The target is FagA, a protein from Pseudomonas; the sequence shown may be a single domain of it.

Target sequence: MRPRLDEPQACSDWRWLGQRIRCALAADDPRQLMRFLDDGHELVVHHGLPAWRIFEGSFQLLLDSATDCALPWHWRCLCLDHAYLPLQALRPLARDPLRRQRLLGLQRRLATLRLAPSLSFIEPEEGHTA

The binder is a 91-residue minibinder that begins without a reliable modelled position on FagA.

Starting sequence: MSELLKKVVDALQKEFGLSPDNIIVAEQFGNAVRANFKLKDEDGEEYIALVMAELEKLDDGTIKIRAERATHEASNIRVEEGEVVNLYIPA

Predicted structure:
């Protein structure tokens, strides 16, 4: 029997909400995006998780969602529209040269991102690998 | 696809009553799996059924699958929250 002690319920719920976002499971409910970001902040404040890891992870999840052509276009655009928020949360944490350089890199990725069109339901993509 | 991913996708298809005409994507990233199915609604319009799962390997080697399917009936314009279920398959 495996003990259920690895993470608090709040962390589990946050990860689940993140996965729902990543898979566009409720793409008609944009409130999930702010709820996800707010829950991430709550993990930092109330549960002591490392702020940089949480906020960069949130940014990466939103960017991965925005660049995933298998997701609906409107959801991808919503994810992209929210990606600046975790970057803003990282700014006060970038107090040493290494973190400053990493933040600049993340900002550059967002500023230069170009989205390929979402997959058509009528014309499946050719050449896809598993 | 990997043997584990095939087992997980098969379990998801059976649980949610999906008769796949076409699997668009079956992908594992970390402990999560995404499986997308191209289906038709009652008007004959195509849409993508989105299925997501989170995997956990238990002490006895069993794989716990916490899964959710989006219950969407039209071209991704509107997606209703689906049922979350837990499945168990052998390693």
């Amino acid at each position: 029997m495996r003990p259920r002690l690895d993470e608090p319920q709040a962390c589990s719920d946050w990860r689940w909400l993140g996965q729902r976002i990543r898979c566009a499971l409720a793409a008609d409910d944009p409130r999930q995006l702010m709820r996800f970001l707010d829950d991430g902040h709550e993990l930092v404040v109330h549960h002591g998780l490392p702020a940089w890891r949480i906020f960069e992870g949130s940014f990466q999840l939103l960017l991965d969602s925005a660049t995933d052509c298998a997701l609906p276009w409107h959801w991808r655009c919503l994810c992209l529209d929210h990606a600046y928020l975790p970057l803003q949360a990282l700014r006060p944490l970038a107090r040493d040269p290494l973190r400053r350089q990493r933040l600049l890199g993340l900002q550059r990725r967002l500023a230069t991102l170009r989205l390929a069109p979402s997959l058509s339901f009528i014309e499946p993509e050719e050449g896809h690998t598993a | 696809m990997s043997e584990l991913l095939k087992k997980v996708v098969d379990a998801l298809q059976k649980e949610f009553g999906l008769s796949p005409d076409n699997i668009i994507v079956a992908e594992q990233f970390g402990n999560a799996v995404r499986a997308n199915f191209k289906l038709k609604d009652e008007d004959g319009e195509e849409y993508i059924a989105l299925v997501m799962a989170e995997l956990e390997k238990l002490d006895d080697g069993t794989i716990k699958i916490r899964a959710e399917r989006a219950t969407h009936e039209a071209s991704n314009i509107r997606v209703e929250e689906g049922e979350v279920v837990n499945l168990y398959i052998p390693a």

The site on FagA includes a helical stretch from R15 to C23, the loop from L25 to D28, a patch from D68 to H74, and loop residues S120 to I122. All structures and binding outcomes here are computed, not measured. Each candidate is made from, and compared with, the best design so far, called the reference.

## Candidate 1

Binder R66, on strand 4, has no contacts that can be trusted in the starting model. How does R66→K look for binding?

Prediction: Very promising, with much better modelled binding. The binder takes up a defined position, with K66 against target W16. The shorter lysine may fit the indole ring better. This becomes the reference.

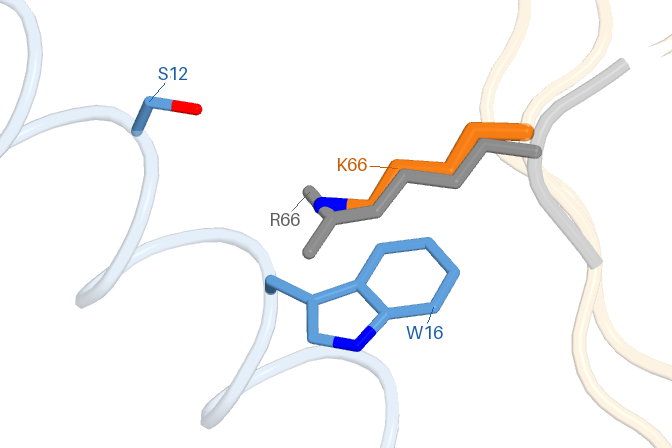
R66→K near target S12 and W16, with the old side chain gray, the new one orange and target residues blue. Each close-up shows one of several predicted models, with close polar atoms joined by dashes; some don't hold up in repeat predictions, and the text doesn't count them.

## Candidate 2

Binder E27, on strand 1, has no lasting target contact, while H72, on strand 4, rests on target F121. Is E27→D + H72→E worse at binding than the reference?

Prediction: Yes, it is expected to be worse. Neither new residue holds a contact. Replacing a ring with a carboxylate beside target F121 may be the cost. The reference stays.

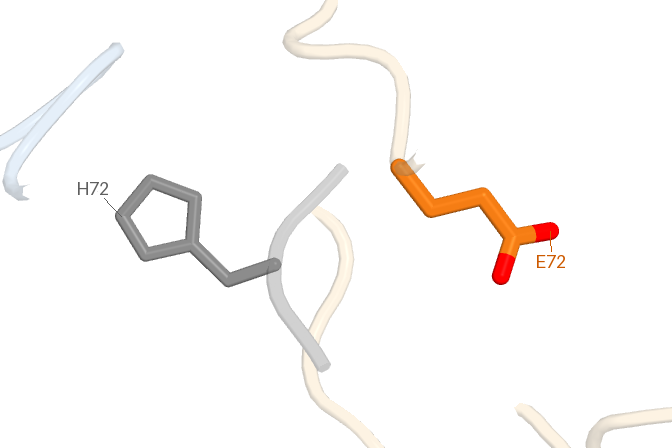
H72→E, with the old binder laid onto the new pose and no target residue close enough to draw.

## Candidate 3

Binder N36, on strand 2, grazes target A70; on strand 4, K66 lies against target W16 and E73 brushes target F121. Does N36→A + K66→E + E73→A enhance affinity?

Prediction: No, predicted affinity is greatly diminished, and the binder loses its defined position. Charge reversal at 66 is a plausible cause, though it is not tested alone. None is kept.

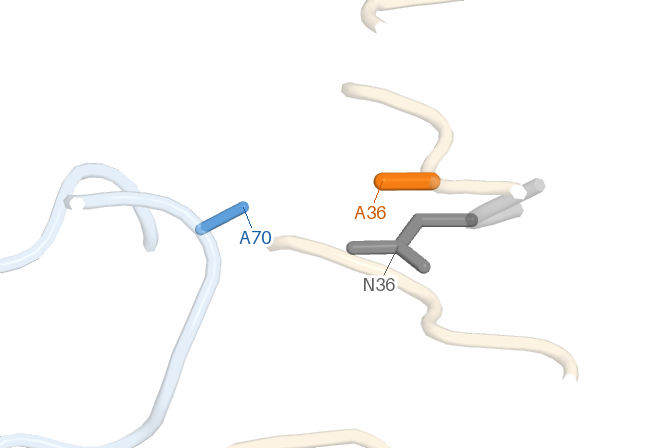
N36→A beside target A70.

## Candidate 4

Binder F29, on strand 1, contacts target R22, while loop residues I77 and V84 meet target H74 and W16 respectively. What's the verdict on F29→Q + I77→L + V84→I?

Prediction: Unfavourable, with far weaker computed binding and no dependable placement. Losing the aromatic ring or reshaping the loop side chains could spoil the fit. The reference stands.

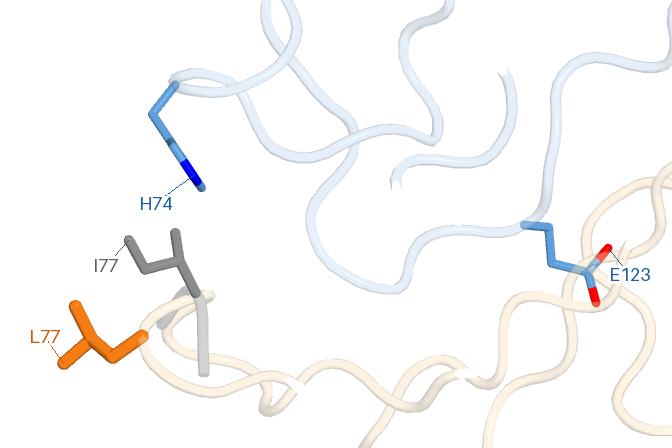
I77→L near target H74 and E123.

## Candidate 5

Binder A70, on strand 4, sits against target L25. Suppose A70→S were present: would this be a poorer binder?

Prediction: Yes, a far poorer one in the model. Yet S70 still touches target L25 and hydrogen-bonds to its backbone, and binder E68 gains a hydrogen bond to target W16. These contacts do not explain the drop. The reference is unchanged.

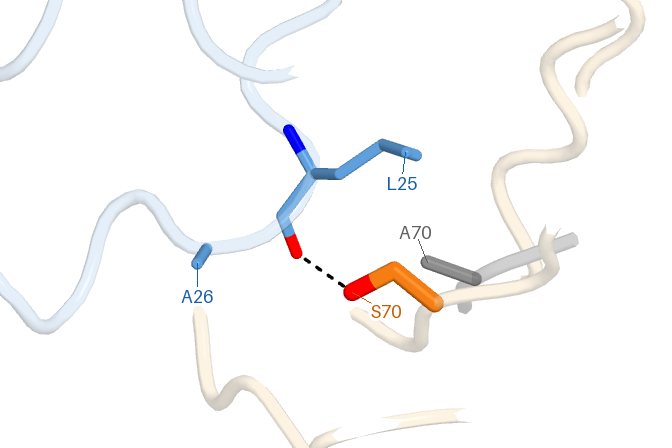
A70→S beside target L25 and A26.

## Candidate 6

Binder A32, on strand 2, just reaches target Q19; E45, on strand 3, has no stable target contact; and H72 rests on target F121. Does A32→F + E45→R + H72→Q make the binder stick better?

Prediction: Yes, modelled binding improves. F32 covers target W16 and Q19, R45 stays unengaged, and Q72 skims target A24, A27 and P72. Binder E68 gains a hydrogen bond to target W16 and contact with R20. The added aromatic surface probably helps, though its share is not isolated. All three enter the reference.

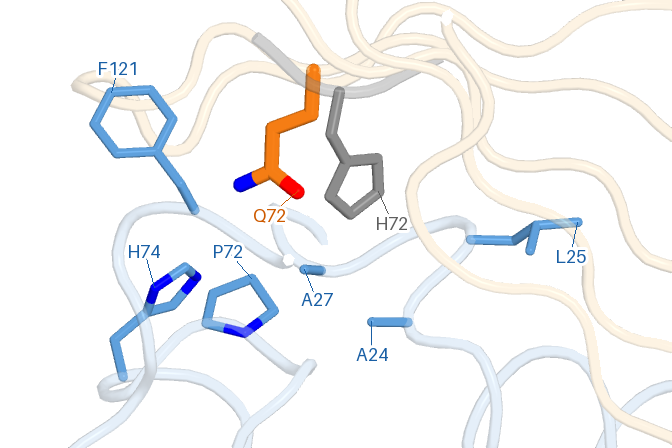
H72→Q among target A24, A27, P72 and F121.

## Candidate 7

On strand 4, binder E68 hydrogen-bonds to target W16, forms a salt bridge with R20 and touches L25. Binder A70 also meets that leucine, while loop residue A74 has no lasting contact. How does E68→Q + A70→S + A74→G look?

Prediction: Promising, as computed binding improves. Q68 hydrogen-bonds to target R20 and S70 to the backbone of target L25, with both packed against that leucine. Binder V79 loses a backbone hydrogen bond to target D28. Serine fared badly alone in candidate 5, so its effect seems to depend on its neighbours. This is the new reference.

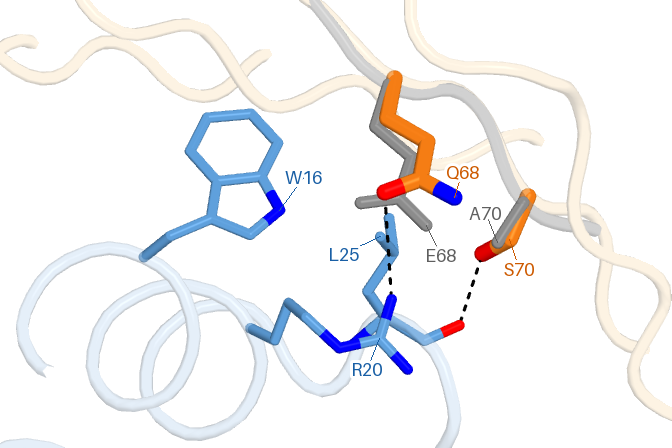
E68→Q + A70→S with target W16, R20 and L25.

## Candidate 8

Binder F29 leans on target R22 and F32 on target W16 and Q19, while N36 now has no stable contact. Is F29→L + F32→Y + N36→A worse than the reference?

Prediction: Yes, predicted binding is far worse. L29 and A36 hold no contacts, and Y32 keeps only target Q19. Losing aromatic packing against both R22 and W16 is a likely explanation. All three are dropped.

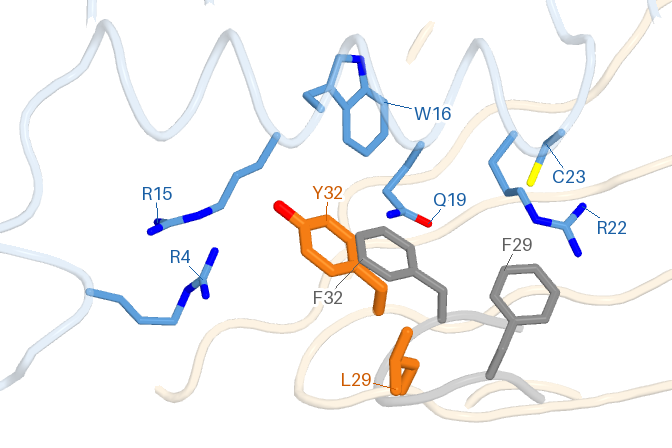
F32→Y + F29→L near target W16, Q19 and R22.

## Candidate 9

Binder F32 covers target W16 and Q19, and Q68 hydrogen-bonds to target R20 while touching L25. Does F32→A + Q68→E, which restores two starting residues, enhance affinity?

Prediction: No, expected affinity falls sharply. A32 reaches only target Q19. E68 forms a salt bridge with target R20, while binder E81 loses its own bridge and its contact with target A26. Binder L50 leaves target L25, although I77 gains target P72. Less cover on W16 and competition for R20 may both contribute. The reference holds.

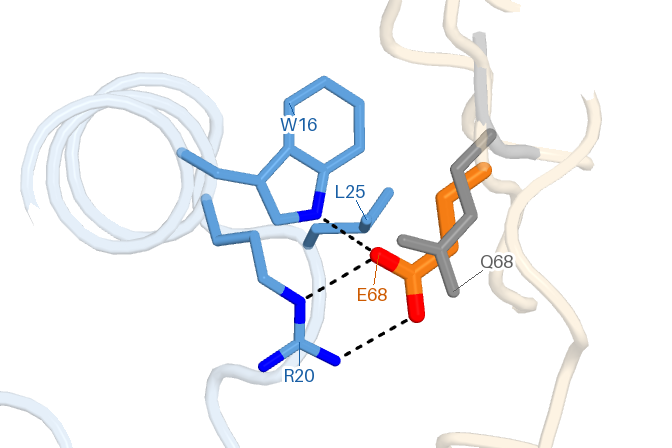
Q68→E with target W16, R20 and L25.

## Candidate 10

Binder N31 lies in a loop with no persistent target contact. What's the verdict on N31→D?

Prediction: Neutral, with modelled binding about the same. D31 is also unengaged, which probably explains why the added charge matters little. It is not carried forward.

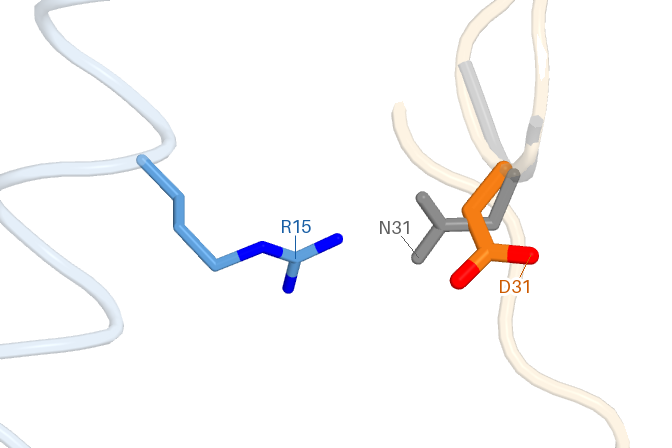
N31→D near target R15.

## Candidate 11

Binder F32 meets target W16 and Q19, K38 on strand 2 meets target F121, and K66 meets target W16. Would F32→P + K38→R + K66→P make a poorer binder?

Prediction: Yes, a far poorer one is predicted, with no reliable bound position. Proline lacks the backbone NH used in strand pairing, so two of them may disrupt the sheet. None is retained.

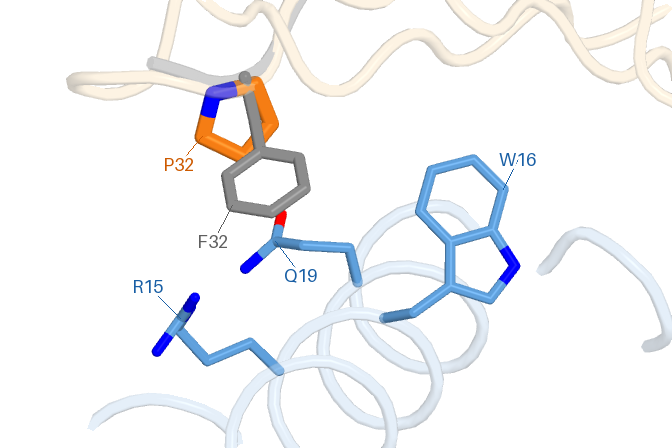
F32→P near target R15, W16 and Q19, with the variant laid onto the earlier design's pose.

## Candidate 12

Binder E46, on strand 3, is unengaged; Q68 contacts target R20 and L25; and loop residue S75 grazes target I122. Does E46→Y + Q68→V + S75→K help the binder stick?

Prediction: No, computed binding stays roughly where it was. Y46 reaches target I122, V68 lies against target W16 and L25, and K75 holds no contact. The new packing may offset the lost hydrogen bond to R20 and the contacts lost from binder L50 to target L25 and binder E81 to target A26. The reference remains.

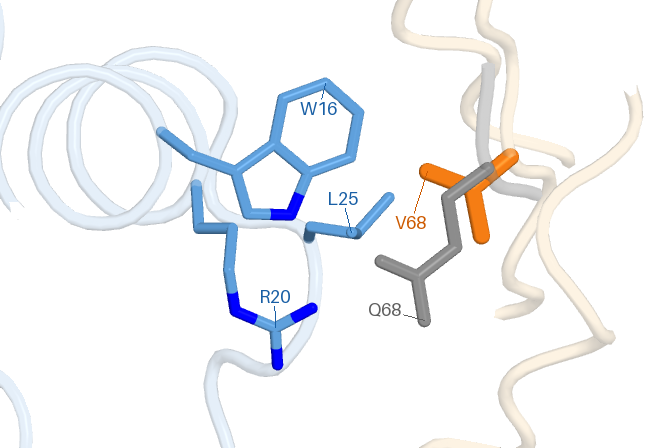
Q68→V with target W16, R20 and L25.

## Candidate 13

Binder R34, on strand 2, forms a salt bridge with target D68 and touches C23, close to the like charge of target R22. Binder loop residue V79 rests on target A26 and D28. How does R34→T + V79→N look?

Prediction: Poor; modelled binding deteriorates greatly and placement becomes uncertain. Threonine cannot supply the salt bridge, and polar asparagine may pack less well than valine. Neither is kept.

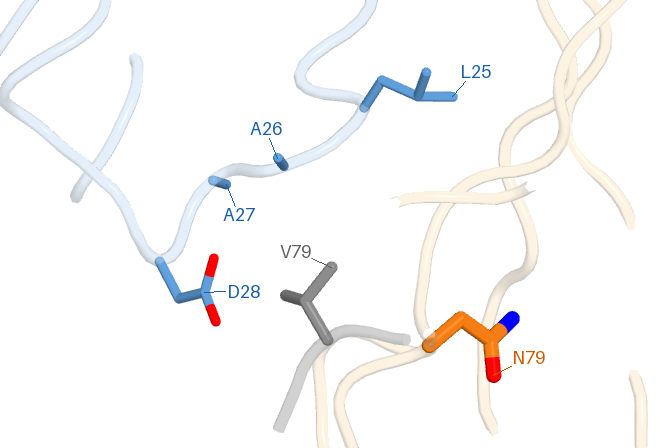
V79→N near target L25 to D28, with the variant laid onto the earlier design's pose.

## Candidate 14

Binder loop residue E81 pairs with the charge of target R20 and touches target A26. Is E81→W worse at binding than the reference?

Prediction: Yes, far worse in the model, with no trustworthy placement. Tryptophan removes the charge and adds bulk, and either could be responsible. The reference keeps E81.

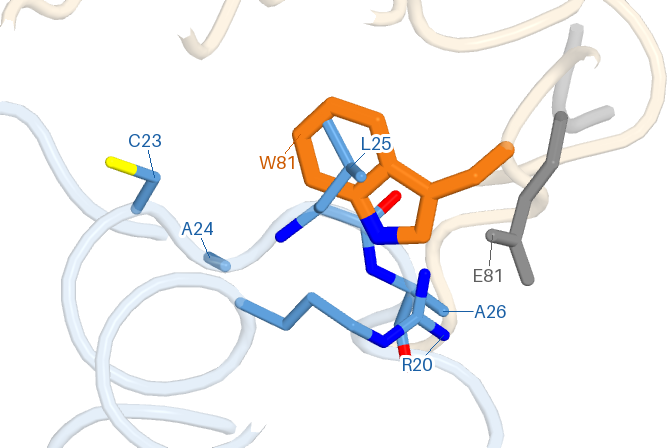
E81→W near target R20 and A26, with the variant laid onto the earlier design's pose.

## Candidate 15

Binder R34 engages target D68 and C23, while M52, on strand 3, nestles among target W16, Q19, R20, C23 and L25. Does R34→L + M52→S enhance affinity?

Prediction: No, predicted affinity is much diminished, and no convincing complex forms. Leucine cannot pair with D68, and small, polar serine probably leaves a central gap. Both are discarded.

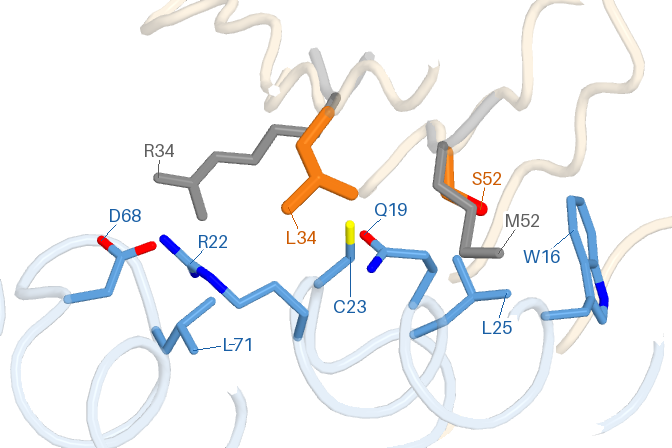
R34→L + M52→S near target W16, C23, L25 and D68, with the variant laid onto the earlier design's pose.

## Candidate 16

Binder R34 and E81 form salt bridges with target D68 and R20 respectively, and L50, on strand 3, touches target L25. What's the verdict on R34→K + L50→F + E81→K?

Prediction: Unfavourable, with weaker expected binding. K34 preserves the contacts with target D68 and C23, F50 shifts to target A24 and P72, and K81 keeps target A26 but loses R20. Binder N36 gains a hydrogen bond to the backbone of target A70, and I77 reaches target D28 as V79 leaves A26. The lost salt bridge and L25 packing may outweigh the gains. The reference stays.

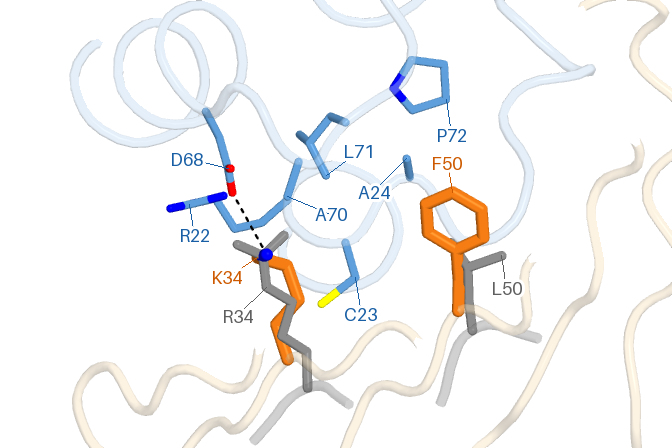
R34→K + L50→F near target C23, A24, D68 and P72.

## Candidate 17

Binder L50 touches target L25, while loop residue G74 has no lasting contact. Suppose L50→T + G74→V were present: would binding be poorer?

Prediction: No, it is predicted to be better. T50 keeps target L25, and V74 packs against target F121 and I122, with a backbone-to-backbone hydrogen bond to I122. Binder Q72 gains target F121, and V79 gains target A27 and recovers its backbone hydrogen bond to D28. Valine plausibly anchors the loop on this hydrophobic patch, though neither substitution is tested alone. Both join the reference.

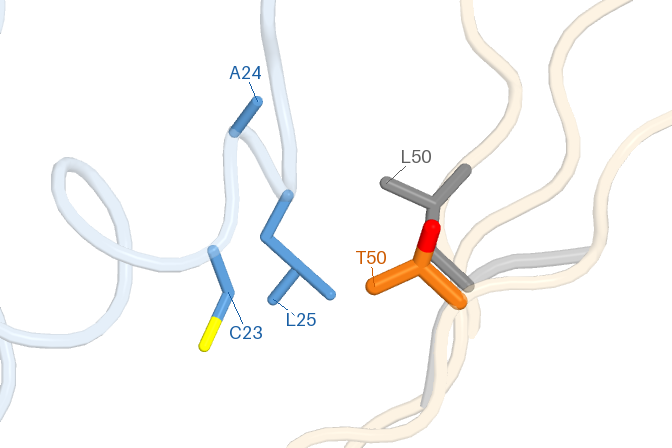
L50→T beside target C23, A24 and L25.

## Candidate 18

Binder M52 contacts target W16, Q19, R20, C23 and L25; loop residue D59 is unengaged; and R69, on strand 4, brushes target L25. Does M52→L + D59→P + R69→K make the binder stick better?

Prediction: No, modelled binding is about unchanged. L52 keeps all those partners except C23, P59 stays unengaged, and K69 still brushes L25. Leucine seems an adequate hydrophobic replacement, but the reference is retained.

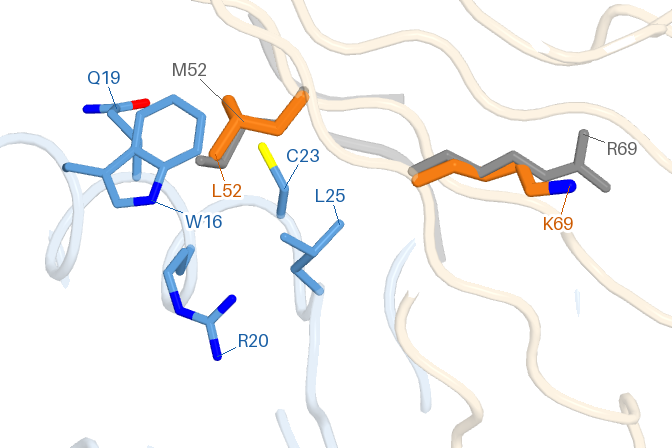
M52→L + R69→K with target W16, Q19, R20, C23 and L25.

## The resulting design

Candidate 17 is the best overall, with a confidently modelled interface and far better predicted binding than the start. It carries A32→F + E45→R + L50→T + R66→K + E68→Q + A70→S + H72→Q + A74→V.

Final sequence: MSELLKKVVDALQKEFGLSPDNIIVAEQFGNFVRANFKLKDEDGREYIATVMAELEKLDDGTIKIKAQRSTQEVSNIRVEEGEVVNLYIPA

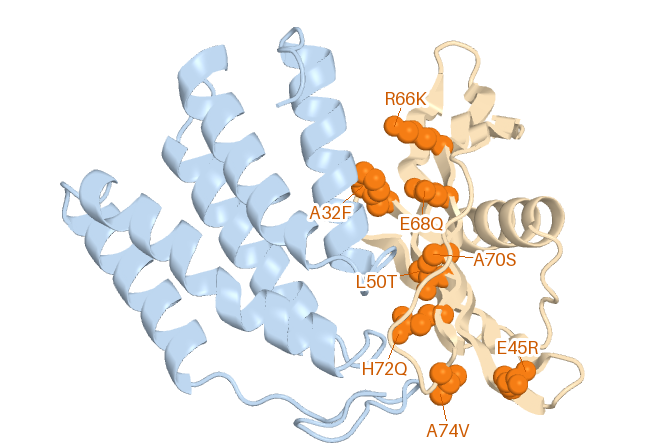
The whole final complex, with the target pale blue, the binder pale orange and side chains that differ from the start as orange spheres.

## What FagA wants from a binder

The predictions favour close packing around target W16 and L25. On the binder, that means lysine at 66, the only improvement isolated by a single substitution, with phenylalanine at 32, methionine or leucine at 52, and a modest side chain such as threonine at 50. Neutral glutamine or valine is accommodated at 68. Serine at 70 can bond to the target backbone, but appears in an improved design only alongside other changes.

Around this centre, the favoured designs have a positive residue at binder 34 for target D68 and glutamate at 81 for target R20. Binder F29 meets target R22, and hydrophobic loop residues complete the interface: V74 on target F121 and I122, I77 on target H74, and V79 on target A26 to D28.

The predictions argue against tryptophan at binder 81. Less directly, since these come in combinations, they also disfavour prolines in the strands, charge reversal at 66 or 81, an uncharged residue at 34, small polar residues at 52 or 79, and giving up the phenylalanines at 29 and 32.